Engineer: This site on the Pseudomonas prophage integrase IntA asks a binder to cover exposed aromatic and aliphatic side chains on a set of strands while accommodating the arginines and lysines around them. The starting point is a 93-residue minibinder.

Target sequence: MPLLEFTARHARTIGKNYTLGDFDGLSLWVTKAGGKLWLFRYYWEGRQQRMSFGAYPDVSLKHARERRDEARELLAENINPCAHRKQARQEAEAEVKWGNFRSALGSTIY

Starting binder: MSSKERFEKYFDKVKKGIEKRIGKEAVPKLLKEAEEATLEFIEENGGKVSPDDLLWDFKKEVLASAYLEGKYNEYEDAIDEIFDELFKLLEKE

Backbone model:
């Protein structure tokens, strides 16, 4: 049975960690302390890999499923989703630094 | 090496990584409950867990602590990088 929005919203701690499964590697991890984290499990080069997609409710069930589907599309193209996200974060960071450099250089030139 | 001894080693590396990438003030907030929860995980599994499962469980607890502090988005990238380094070391063992 797929995870329901009602179930995700009303999941509470039971004094220990537990997991609520959705489909295709996505699950909601409910911690002893009451946190709710989106986790995605997949296989890469014969080993099980895992990554987080953020916390409920900041990341909704719909958005977590979208992230799962995007990761599965990358897997179908033989691209590691975790490495891809890391590369995307690095490129975004470099672009901000370059933009700041260019802006600073522009202000020192008439 | 026992799972507890391996966790002590990982804990020290993660603590130093948090100090470097986030700040010393975040250490008790991110690690106090995460340490307790991870030791409980080891004990519940008979004192023996794979190094991969140990690291993943510890990472989940640290991320959960960041969320409860209202800092998940602020700290997620640093936490990911800290644990990525440990997973890479594990792959080379």

How do the two meet?

Analyst: Every structure and binding outcome here is computed, and none comes from a measurement. The binder's third helix lies across the strands, with W56 against target L39, R50 and M51, and K60 against target W29 and L39. Binder E61 hydrogen-bonds to target N17. On the fourth helix, binder Y72 rests on target L37 and G54, while a run of acidic side chains pairs with target R85, K86 and R89.

Engineer: Is the W56Y mutant worse at binding than the starting design?

Analyst: Yes, it is predicted to be far worse. The tryptophan spans target L39, R50 and M51, and with tyrosine there is no reliable placement of the binder. The smaller ring may cover too little of that surface in this design. The starting sequence stays.

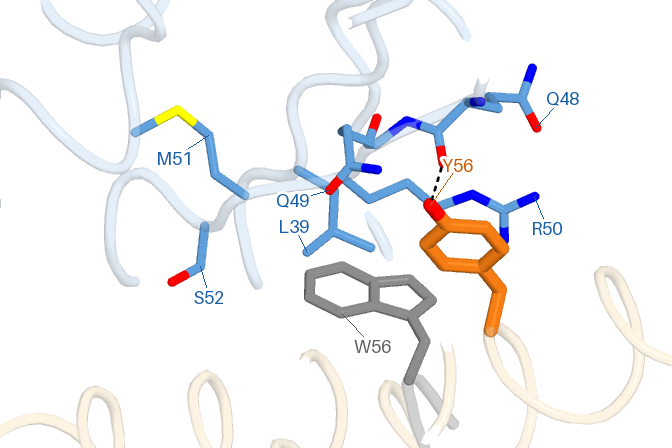
W56Y beside target L39, R50 and M51, with the old side chain in gray, the new one in orange and target residues in blue. In every panel, a dashed line is a polar contact in that particular model; the discussion ignores those that don't recur across predictions.

Engineer: Tell me plainly whether K60F helps or harms binding.

Analyst: It helps, in the prediction. Phenylalanine keeps the lysine's contacts with target W29 and L39 and also reaches R50 and S52. A neutral ring plausibly suits this greasy patch better than a positive charge near an arginine. Binder W56 meanwhile trades target L39 and M51 for Q49. This mutant becomes the best design so far.

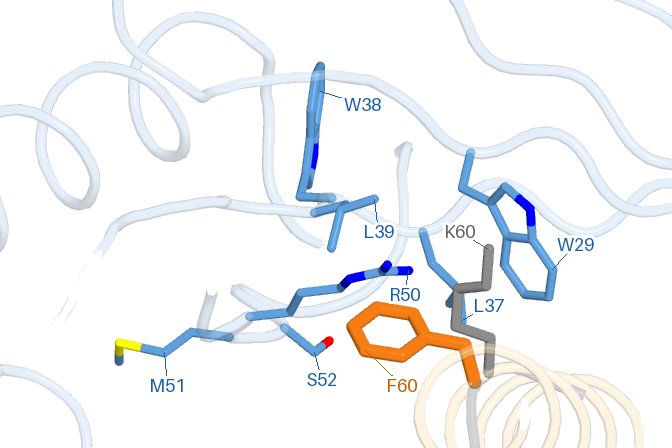
K60F among target W29, L39, R50 and S52.

Engineer: Is D57E bad news for binding?

Analyst: No, the predicted news is neutral. Aspartate only grazes target N17 and W29, whereas the longer glutamate hydrogen-bonds to N17. That bond brings no clear advantage here, so the replacement is not kept.

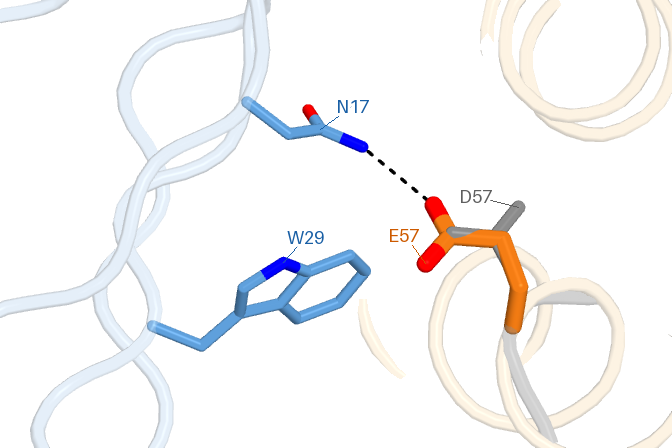
D57E beside target N17 and W29.

Engineer: How do F60Q and L90Y together change affinity for the target?

Analyst: They are expected to lower it sharply, and the complex can no longer be modelled with confidence. Binder F60 sits amid the target's strands, while L90, on the fourth helix, merely brushes target R47. Losing the ring is the likelier cause, although the pairing leaves that unproven. Both are dropped.

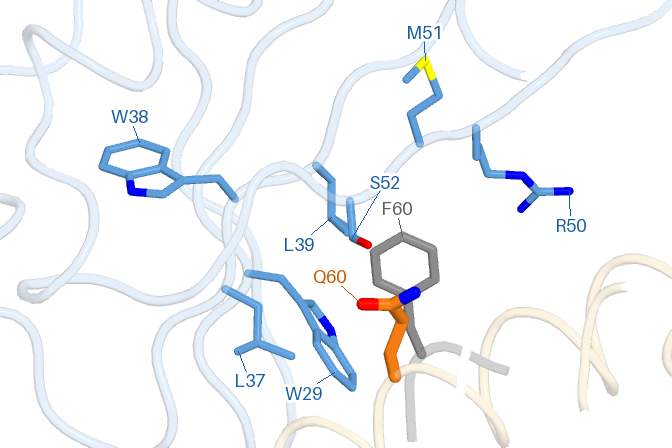
F60Q among target W29, L39, R50 and S52.

Engineer: Is F60R worse at binding than the best design so far?

Analyst: Yes, far worse by prediction, with no dependable bound arrangement. Arginine probably fits target W29 and L39 less well than a benzene ring does, and it would bring positive charge near target R50. The binder keeps F60.

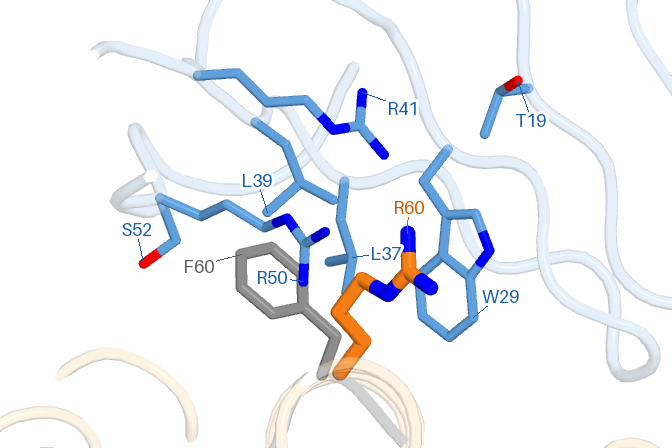
F60R with target W29, L39, R41 and R50.

Engineer: Does combining D57S with E76D help or harm?

Analyst: It harms predicted binding. Serine at binder position 57 only skims target W29, and binder E61 loses its contact with that ring. On the fourth helix, the shorter acid at 76 still pairs with target R89. The visible loss is near position 57, but I cannot assign the blame to either replacement, and neither is carried forward.

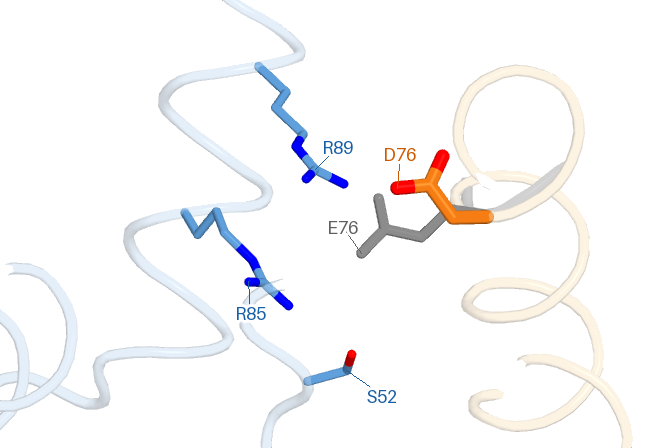
E76D near target S52, R85 and R89.

Engineer: Frankly, is D77I with D80G bad news?

Analyst: Yes, modelled binding suffers. Both aspartates, on the binder's fourth helix, form salt bridges with target R89. Isoleucine still leans against that arginine without balancing its charge, and glycine makes no lasting contact and may loosen the helix. A new bridge from binder E76 to target R85 apparently does not compensate, so the aspartates stay.

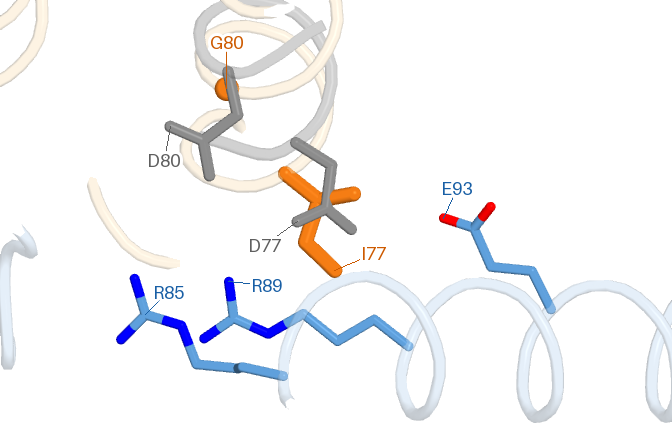
D77I and D80G near target R85, R89 and E93.

Engineer: What do E61Y and E91Q do to affinity?

Analyst: Predicted affinity falls steeply. Binder E61 hydrogen-bonds to target N17 and lies against W29, while binder E91 hardly reaches target R47. The mutant has no trustworthy docked structure to inspect. I suspect the bulky ring at 61, though the two effects are not separated. The pair is set aside.

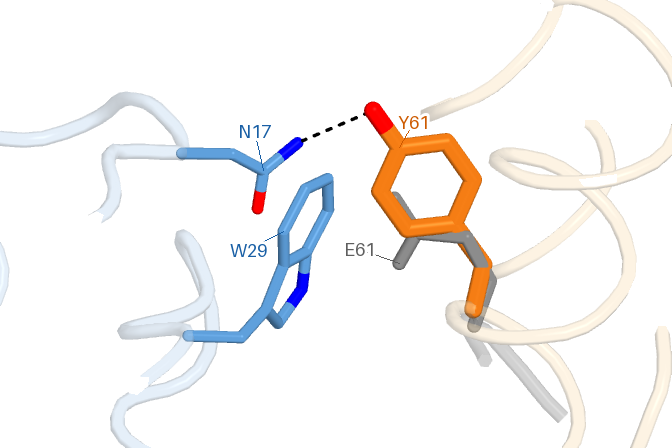
E61Y beside target N17 and W29.

Engineer: Does E33W bind worse than the best design so far?

Analyst: Yes, it is computed to be worse, and is not kept. This glutamate on the binder's second helix only grazes target A33, and tryptophan finds no stable partner. Elsewhere, binder F60 loses contact with target R50, and binder K88 comes near the like-charged target K86. Those shifts may matter, but the local contacts do not explain the result.

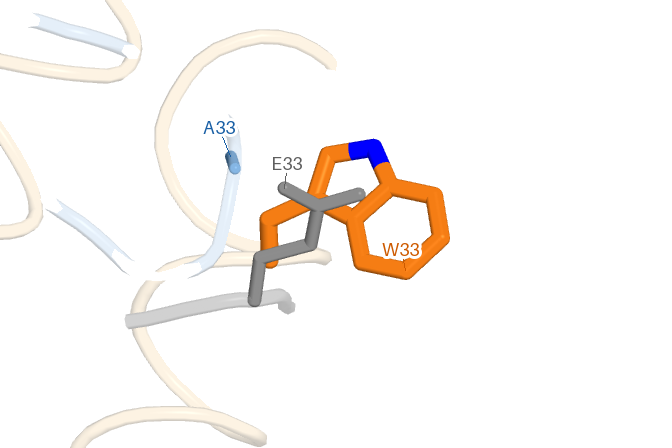
E33W near target A33.

Engineer: Give me a plain answer on E61M: help or harm?

Analyst: Harm, according to the prediction. Methionine preserves the contact with target W29 but gives up the hydrogen bond to N17. That suggests the glutamate's polar tip contributes something that nonpolar contact alone cannot supply. Binder E61 remains.

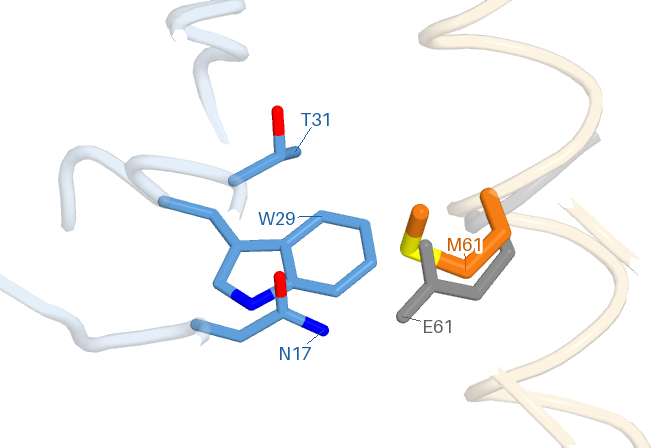
E61M with target N17, W29 and T31.

Engineer: Does E61R spell trouble for binding?

Analyst: Yes, predicted binding suffers badly, and the binder finds no convincing position. Arginine is longer, reverses the charge and cannot accept a hydrogen bond from target N17 as glutamate can. Together with the methionine and tyrosine mutants, this points to a preference for a modestly sized acceptor. Glutamate is retained.

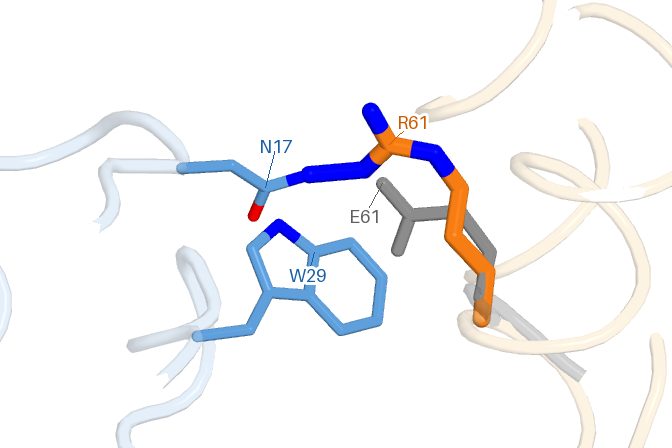
E61R beside target N17 and W29.

Engineer: How does W56Y change affinity now that the binder carries F60?

Analyst: It is predicted to raise it greatly. Tyrosine keeps the tryptophan's contacts with target Q49 and R50 and adds a hydrogen bond to Q49. Binder F60 gains target M51 while losing S52. The same replacement does very poorly alongside K60, so my inference is that F60 takes over the nonpolar patch and frees position 56 for a smaller, polar ring. This is now the best design so far.

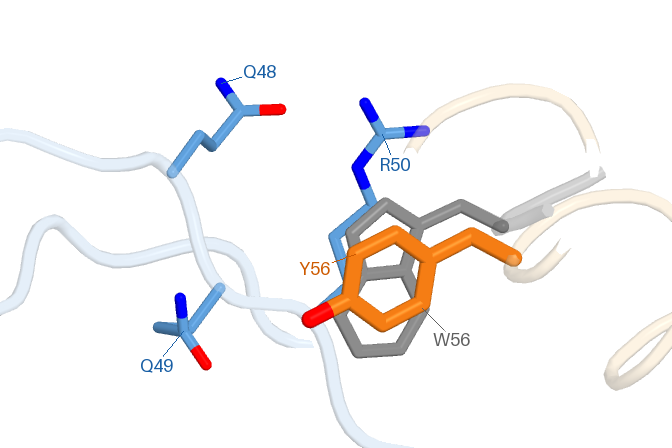
W56Y beside target Q48, Q49 and R50.

Engineer: On that background, is D57E worse at binding?

Analyst: No, it is predicted to be better. A glancing contact with target W29 gives way to a hydrogen bond with N17. The same bond brings no clear benefit before Y56 is present, and the contacts do not reveal why it pays now. E57 joins Y56 and F60 in the best design so far.

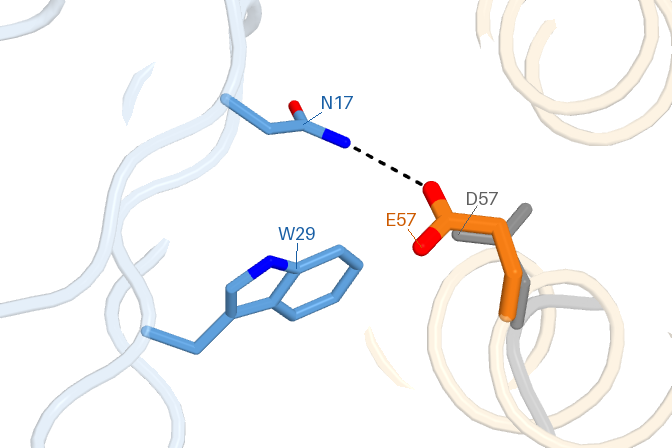
D57E with target N17 and W29.

Engineer: Does E40L help or harm binding?

Analyst: Neither, really, as modelled. The glutamate on the binder's second helix forms a salt bridge with target K32, and leucine makes no persistent contact. The bridge may be worth little, as is common for charge pairs that compete with water. The design keeps E40.

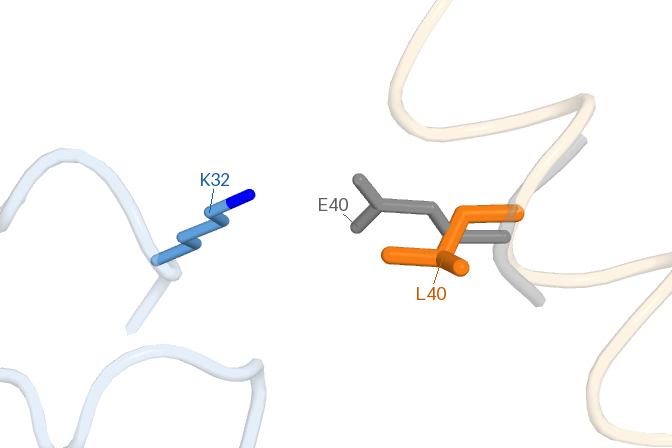
E40L near target K32.

Engineer: Be frank, is Y56F bad news?

Analyst: Yes, binding is expected to suffer. In the current design, the tyrosine touches target Q49 and R50, and its hydrogen bond now goes to the R50 backbone. Phenylalanine keeps only the contact against R50. Since the side chains differ by just a hydroxyl, that group appears useful, and Y56 stays.

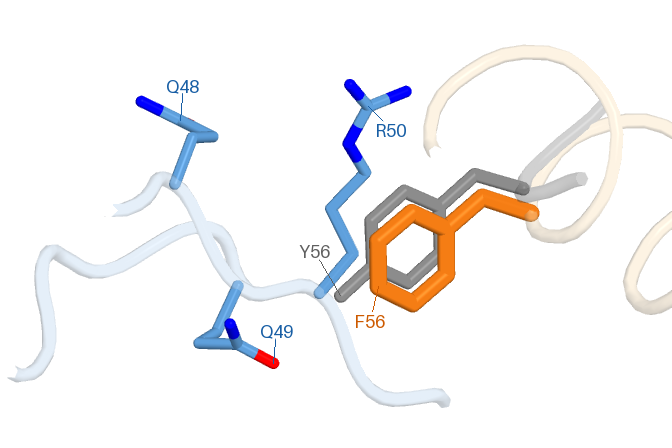
Y56F beside target Q48, Q49 and R50.

Engineer: How does affinity respond to Y67A together with E76D?

Analyst: It probably rises, going by the prediction. Binder Y67, on the third helix, rests on target A55, whereas alanine only brushes L37 and A55. Binder D76 holds the bridge to target R89 but lets go of R85. Elsewhere, binder E57 settles against target W29, and binder E91 pairs with target R47. Trimming these side chains may let the helices seat differently, but neither replacement earns the credit alone. Both enter the best design so far.

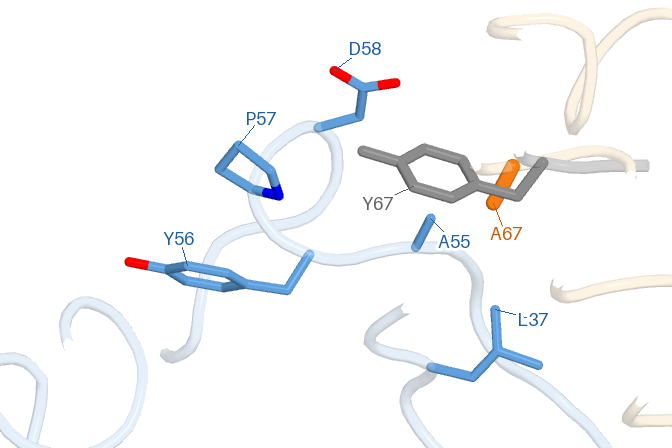
Y67A near the target's L37, A55 and Y56.

Engineer: Is the K88Y mutant a worse binder than that design?

Analyst: No, they are comparable in predicted binding. Replacing this fourth-helix lysine removes a positive charge near target K86, but tyrosine finds no steady partner, and the bridge from binder E91 to target R47 disappears. The effects may cancel, or both may be small. K88 stays.

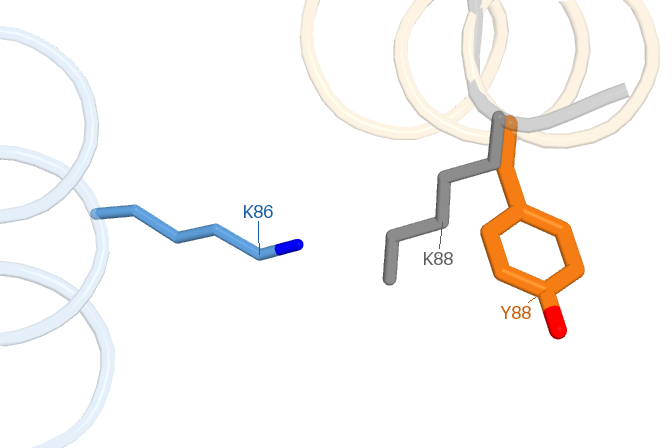
K88Y near target K86.

Engineer: Which design comes out best overall?

Analyst: The one carrying W56Y, D57E, K60F, Y67A and E76D. It is predicted to bind far better than the start, and its interface is modelled with confidence.

Final binder: MSSKERFEKYFDKVKKGIEKRIGKEAVPKLLKEAEEATLEFIEENGGKVSPDDLLYEFKFEVLASAALEGKYNEYDDAIDEIFDELFKLLEKE

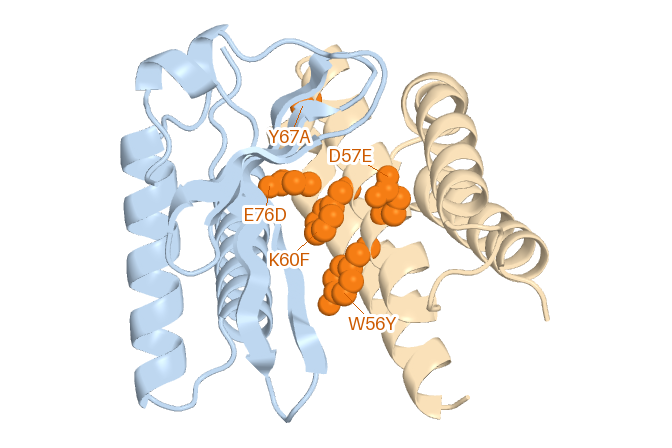
The whole final complex, with the target in pale blue, the binder in pale orange and the side chains that differ from the start as orange spheres.

Engineer: What does this target want from a binder, then?

Analyst: The predictions favor a nonpolar aromatic center with hydrogen bonds on either side. Phenylalanine at binder position 60 covers target W29, L39 and the stretch from R50 to S52. With that ring in place, position 56 does best as tyrosine, whose hydroxyl reaches the target R50 backbone. Glutamates at binder 57 and 61 lie against target W29 and hydrogen-bond to N17. Binder Y72 also contacts the strands in both the starting and final designs, though its contribution is untested.

Around that center, the predictions favor acids facing the target's basic helix, with binder D76, D77, D80 and D84 meeting target R85, K86 and R89. Position 67 can be small, at least alongside D76.

They disfavor positive charge at binder 60 or 61, giving up the hydrogen-bonding groups at 56 or 61, removing the acids at 77 and 80 together, and tryptophan at 33. Background matters as well: the preferred side chains at 56 and 57 show their predicted benefit only once their neighbors have changed.